# Mutating a minibinder against a bacterial protein

Our target is a bacterial carboxymuconolactone decarboxylase-like domain-containing protein.

Target sequence: MNNDDLYQKGMEIRRTLHGEASFKKSNTVTYGDPLMTNFIKVATTSVFGALWARPGLDLKTRALVVMISDACTGQEAELHIHMIFALKQGWTQEEISEVLLQLMGYIGAPKIREAMLIAVKVFAEYEASLKSAKKSKKATKKTVKKSGKKALK

Starting binder: GLTEEELIERLPTAYATADEDTKVRASTRVSKIVDENETIDEKLEAVRRFASTKESDDDVLLIFYHAIAAVPDDDVDRVFESALEFMNERHQ

Folding the sequences together gives this model.
């Protein structure tokens, strides 16, 4: 598989993990600066294309693995992102909480306290995002119906 | 006409090439628009009014770049759709 094939596969995996809206925003805003564009091109190919796409573990399991890595290394911004990946892949808040509690026995209470405080923020933001998406879809259906009636007359 | 994939590339380019004062003015105004309006429809109407005052495509793109940055992820698709419509209408 050449770098172009790995890049395209990596882009599809990023799209799956983020969801379409977050993926487009990340490409436009987070990775819009030339320095960050270079970073994400390499990461999309070498991490997402070459590692995440490997058989043997599904995306749900791989999302949990990287979340655990962030918690263990104290990578707070990455933990936030990867915890959202884990939620989107179907891990429950209860399951994520149990994972973090399990890690306390091995990496220590101070790191896990920080990780759990991040989880509090992430869980609240994710719940708000689900409600907002539901509200936006409802408003879009109402607007389309009103526009359709006006267009007919 | 302009496609969504083309827009994804052009928005950050417009941001990267704008001078710092222009970036700050656009960011400040768009943030105010987002804060002052409640619904995404109202936000986008005000964003389009602001964009309509700009003569250059780069200034318009910069405005939509900041709108994408300012809205929640759930509204991002609506901003992209609005930007595509605005840019394509502008060139009709």
């Amino acid at each position: 598989m050449n770098n172009d094939d790995l890049y395209q596969k990596g882009m599809e995996i990023r799209r799956t993990l983020h969801g379409e809206a977050s993926f487009k925003k990340s490409n436009t805003v987070t990775y819009g600066d030339p320095l960050m564009t270079n970073f994400i091109k390499v990461a999309t190919t070498s991490v997402f294309g070459a590692l995440w796409a490997r058989p043997g573990l599904d995306l749900k399991t791989r999302a949990l693995v990287v979340m655990i890595s962030d918690a263990c290394t104290g990578q707070e911004a990455e933990l936030h992102i990867h915890m959202i990946f884990a939620l989107k892949q179907g891990w429950t808040q209860e399951e994520i909480s149990e994972v973090l509690l399990q890690l306390m026995g091995y990496i220590g209470a101070p790191k896990i306290r920080e990780a759990m405080l991040i989880a509090v923020k992430v869980f609240a933001e994710y719940e708000a995002s689900l409600k907002s998406a539901k509200k936006s879809k409802k408003a879009t259906k109402k607007t389309v119906k009103k526009s359709g009636k006006k267009a007919l007359k | 006409g302009l496609t969504e994939e083309e827009l994804i590339e052009r928005l950050p380019t417009a941001y990267a090439t704008a001078d710092e004062d222009t970036k700050v003015r656009a960011s400040t105004r768009v943030s105010k628009i987002v804060d002052e309006n409640e619904t995404i429809d109202e936000k986008l109407e005000a964003v389009r009014r602001f964009a309509s005052t700009k003569e250059s495509d780069d200034d318009v793109l910069l405005i939509f770049y900041h709108a994408i940055a300012a809205v929640p992820d759930d509204d991002v698709d609506r901003v992209f759709e609005s930007a595509l419509e605005f840019m394509n209408e502008r060139h009709q």

Every structure and outcome here is computed, so each verdict comes from a prediction and not from an assay.

1. We begin with Y to N at position 65, in the binder's fourth helix, where the tyrosine rests against target T28 and V29. With this mutation, the binder ends up with worse predicted binding, so the starting design remains the running best. The asparagine still touches T28 and hydrogen bonds to its backbone, but no longer reaches V29. Contacts also shift elsewhere, though the likely cost is losing a broad ring over a fairly nonpolar patch.

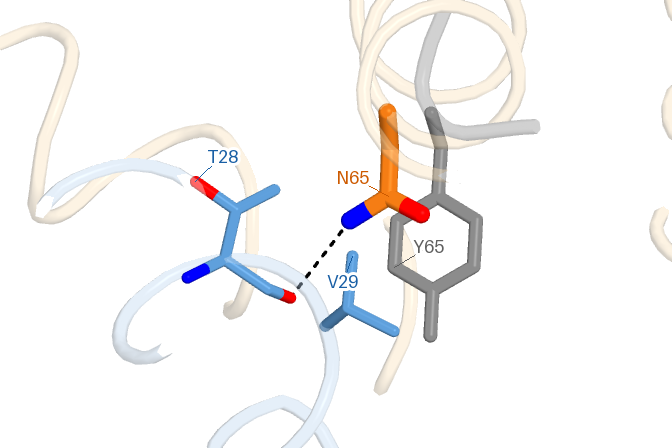
Y to N at position 65, with the old side chain in gray, the new one in orange, and target T28 and V29 in blue. Dashes in these pictures mark polar contacts in a single prediction; the text counts only contacts that most of the models share.

2. Next is D to F at position 77, in the fifth helix, where the aspartate forms a salt bridge with target K24. Per the model, binding moves neither up nor down, and the running best stands. The phenylalanine lies against target E20, A21 and K24, so the added packing may roughly repay the lost charge pair.

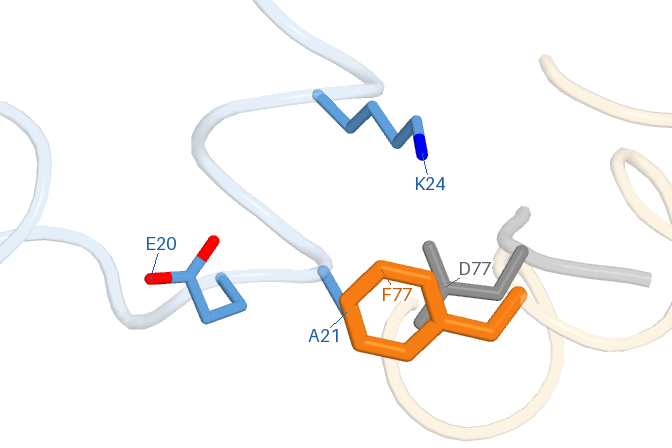
D to F at position 77, beside target E20, A21 and K24.

3. This trial combines E to D at position 4, D to L at position 77 and R to Q at position 78. Binder E4, in the first helix, and D77 both form salt bridges with target K24, and E4 also sits near the like charge of target E20. Binder R78 only grazes target S136 and T140. Note that the trio is expected to strengthen the complex, and it becomes the running best. Binder D4 keeps the salt bridge, L77 settles against target E20, A21 and K24, and Q78 has no lasting contact. Less repulsion from E20 and more nonpolar packing could both help, but we cannot credit any one mutation.

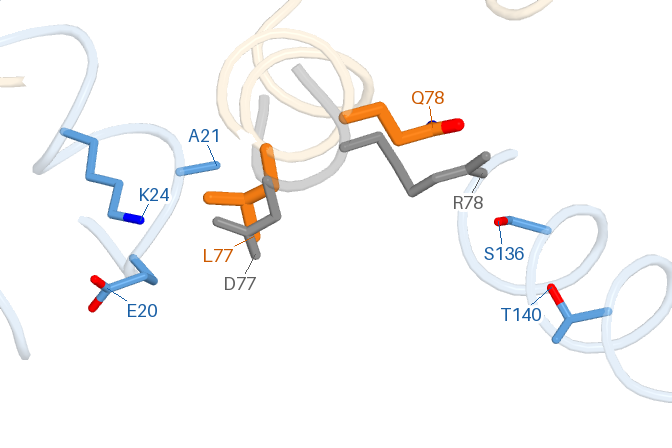
D to L at position 77 and R to Q at position 78, with target E20, A21, K24, S136 and T140.

4. Now take I to W at position 68, in the fourth helix, where the isoleucine touches target K25 and V29. As for predicted binding, the design ends up far worse, and we keep the isoleucine. The model cannot place this binder reliably, so there are no new contacts to read. Plausibly, tryptophan is too bulky for the space.

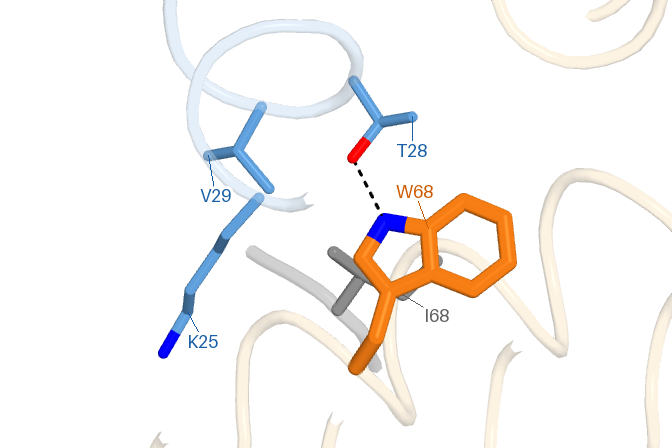
I to W at position 68, with target K25, T28 and V29.

5. With D to L at position 73, in the fifth helix, we replace an aspartate that touches target S22 and forms a salt bridge with target K25. Per the model, binding moves downward relative to the running best, so the aspartate stays. The leucine lies against target A21, S22 and K25. Nonpolar contact seems a poor substitute for an acidic group near this serine and lysine.

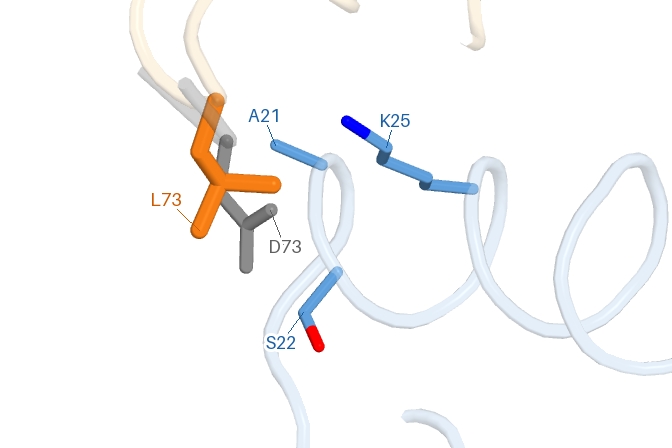
D to L at position 73, with target A21, S22 and K25.

6. Back in the fourth helix, we have A to K at position 69, where the alanine touches target V29. This mutation is expected to strengthen the complex, and we carry it forward. The lysine keeps the V29 contact and gains a backbone hydrogen bond with target K25. Its long hydrocarbon stem may cover the valine better and help seat the helix; no salt bridge appears.

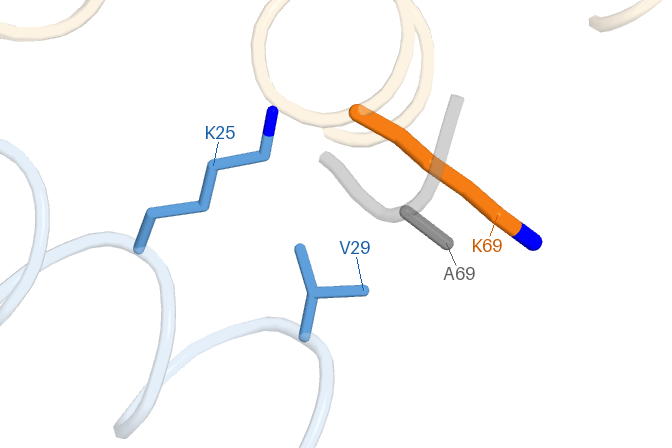
A to K at position 69, beside target K25 and V29.

7. Here is D to E at position 73, again replacing the aspartate that meets target S22 and pairs with target K25. The binder ends up predicted to bind about as well as before, and the running best is unchanged. The glutamate touches S22 and hydrogen bonds to it, while the salt bridge disappears, as do the backbone hydrogen bonds from binder I68, K69 and V71 to K25. The contacts do not readily explain such a neutral result, though keeping a negative charge nearby may matter more than the exact pairing.

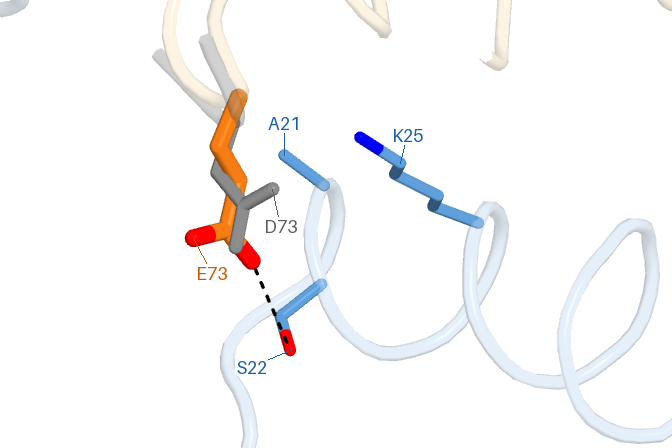
D to E at position 73, with target A21, S22 and K25.

8. We move to the first helix for P to L at position 12, where the proline sits against target G32. Per the model, binding moves sharply downward, and the mutation is dropped. The leucine still meets G32 and also reaches target T28, so lost contact is not the explanation. Glycine lets a neighboring helix come very close, and a larger side chain may wedge the two apart.

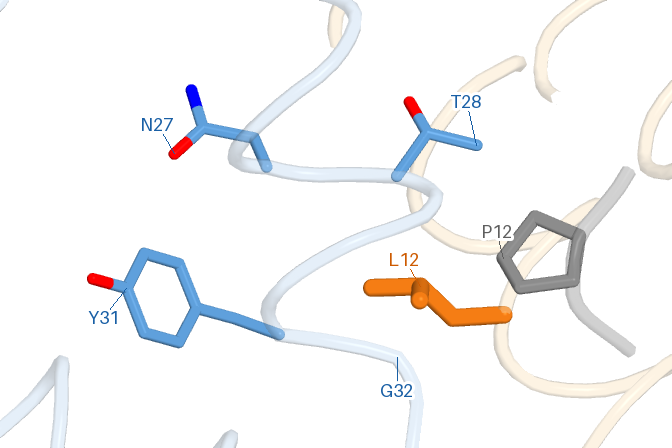
P to L at position 12, with target N27, T28, Y31 and G32.

9. This trial brings R to W at position 29, D to N at position 73 and V to A at position 76. Binder R29, in the second helix, has no lasting target contact; D73 meets target S22 and K25, and V76 rests on target A21 and K25. Note that the combination is expected to weaken the complex greatly, so none of it is kept. Binder W29 still finds no steady partner, N73 has only a hydrogen bond to K25, and A76 loses A21. Elsewhere, binder I8 gains target N27 and binder F80 leaves target T28. Lost charge and thinner packing around K25 are plausible causes, but we cannot separate the mutations.

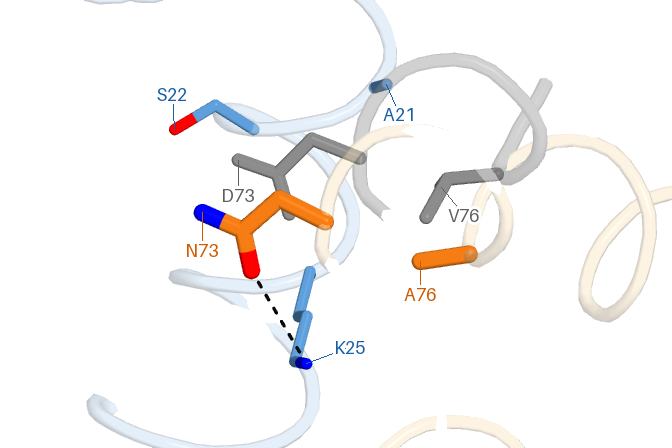
D to N at position 73 and V to A at position 76, with target A21, S22 and K25.

10. Now consider P to A at position 12, replacing the proline that faces target G32. As for this mutation, the binder ends up with better predicted binding and becomes the running best. The alanine keeps the G32 contact, while binder D4 gains packing against target K24 and binder I8 against target N27 and T28. Binder F80 loses T28. Set beside the leucine result, this suggests that a small side chain lets the first helix settle closer.

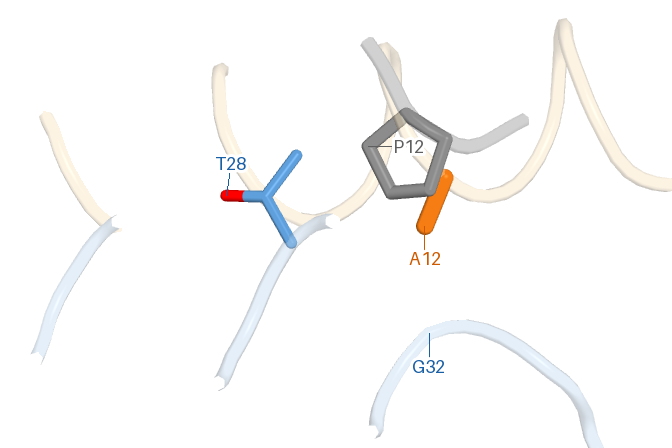
P to A at position 12, beside target T28 and G32.

11. Next comes D to S at position 74, in the fifth helix, where the aspartate touches target S129 and S132 and hydrogen bonds to the latter. Per the model, binding holds about level with the running best, which we retain. The serine touches S132 and makes a backbone hydrogen bond with target S136. One small polar residue can apparently stand in for another here.

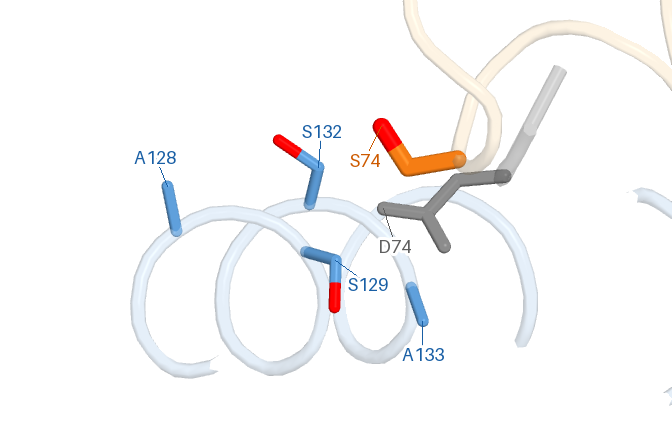
D to S at position 74, with target A128, S129, S132 and A133.

12. Here we have K to Q at position 69, D to K at position 74 and F to Q at position 80. Beforehand, binder K69 meets target K25 and V29, D74 meets target S129 and S132, and F80 lies against target K24. Together these mutations are expected to weaken the complex severely, and all are discarded. No dependable bound arrangement emerges, so the cause stays open. Losing the aromatic ring, shortening residue 69 or bringing a positive charge toward a lysine-rich stretch of the target could each contribute.

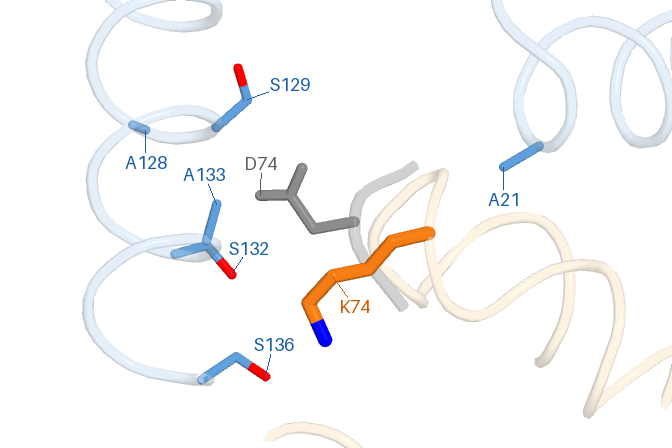
D to K at position 74, with target A21, A128, S129, S132, A133 and S136.

13. In the binder's second helix, T to S at position 22 changes a threonine that has no stable contact with the target. The binder ends up with much the same predicted binding, and the threonine stays. The serine has no regular partner either, so the missing methyl group probably matters little to the interface.

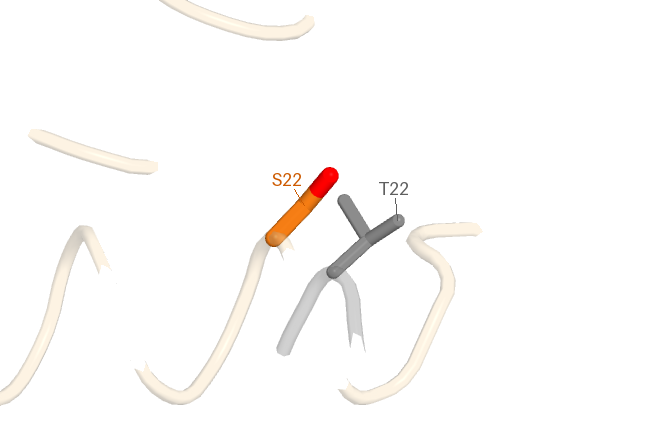
T to S at binder position 22, with no target residue near enough to draw.

14. With K to Y at position 54, we replace a loop lysine that does not consistently touch the target. Per the model, binding moves neither up nor down, and the running best stands. The tyrosine also stays clear of the interface, presumably leaving its ring nothing on the target to cover.

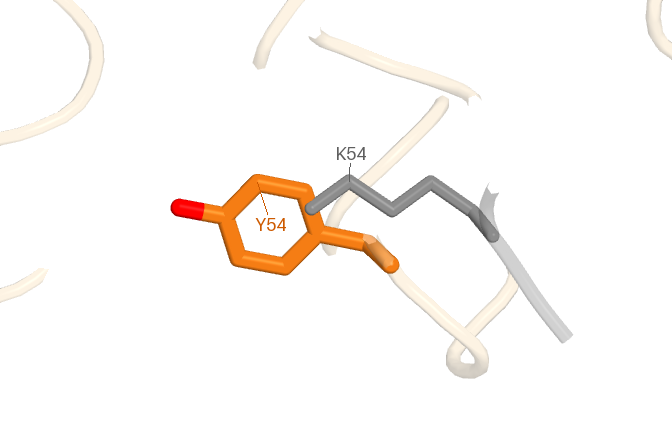
K to Y at position 54, with no target residue close enough to show.

15. Now take I to T at position 68, where the isoleucine rests against target K25 and makes a backbone hydrogen bond with it. Note that this mutation is expected to leave the complex about as strong as before, so it is not carried forward. The threonine touches target K25 and T28 without that hydrogen bond, and binder L77 regains target K24. Given the tryptophan result, a compact, branched shape may count for more here than being strictly nonpolar.

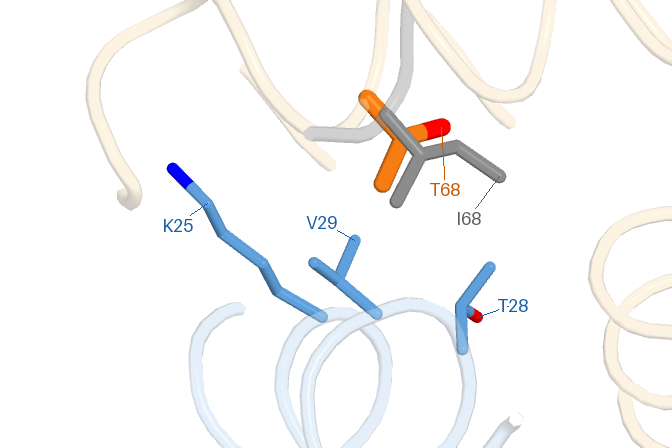
I to T at position 68, with target K25, T28 and V29.

The overall best design comes from trial 10 and is predicted to bind far better than the start, with a confidently modelled interface. It carries E to D at position 4, P to A at position 12, A to K at position 69, D to L at position 77 and R to Q at position 78.

Final binder: GLTDEELIERLATAYATADEDTKVRASTRVSKIVDENETIDEKLEAVRRFASTKESDDDVLLIFYHAIKAVPDDDVLQVFESALEFMNERHQ

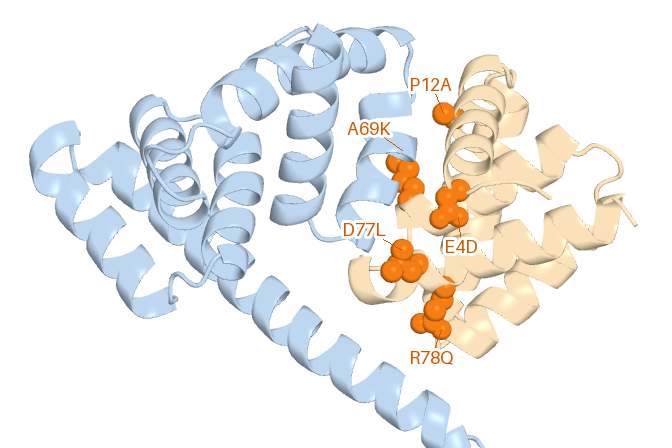
The whole final complex, with the target in pale blue, the binder in pale orange and the side chains that differ from the start as orange spheres.

So what does this target want? The predictions favor a binder that covers the helical stretch from target E20 to G32. In the binder's first helix, that means a small alanine at position 12 facing target G32, nonpolar I8 and L11 over target T28, and an acid at position 4 paired with target K24. In the fourth helix, they favor tyrosine at 65 and lysine at 69 over target V29, with compact isoleucine or threonine at 68 against target K25.

In the fifth helix, they favor either acid at 73 and accept aspartate or serine at 74, facing target S132. The best design also sets nonpolar V76, L77 and F80 against the target between E20 and K25, although their individual contributions are not isolated.

The predictions argue against bulk at binder positions 12 and 68, trading the ring at 65 for a short amide, and replacing the acid at 73 with a nonpolar residue. The mutations at binder positions 22 and 54, away from the target, bring no predicted gain.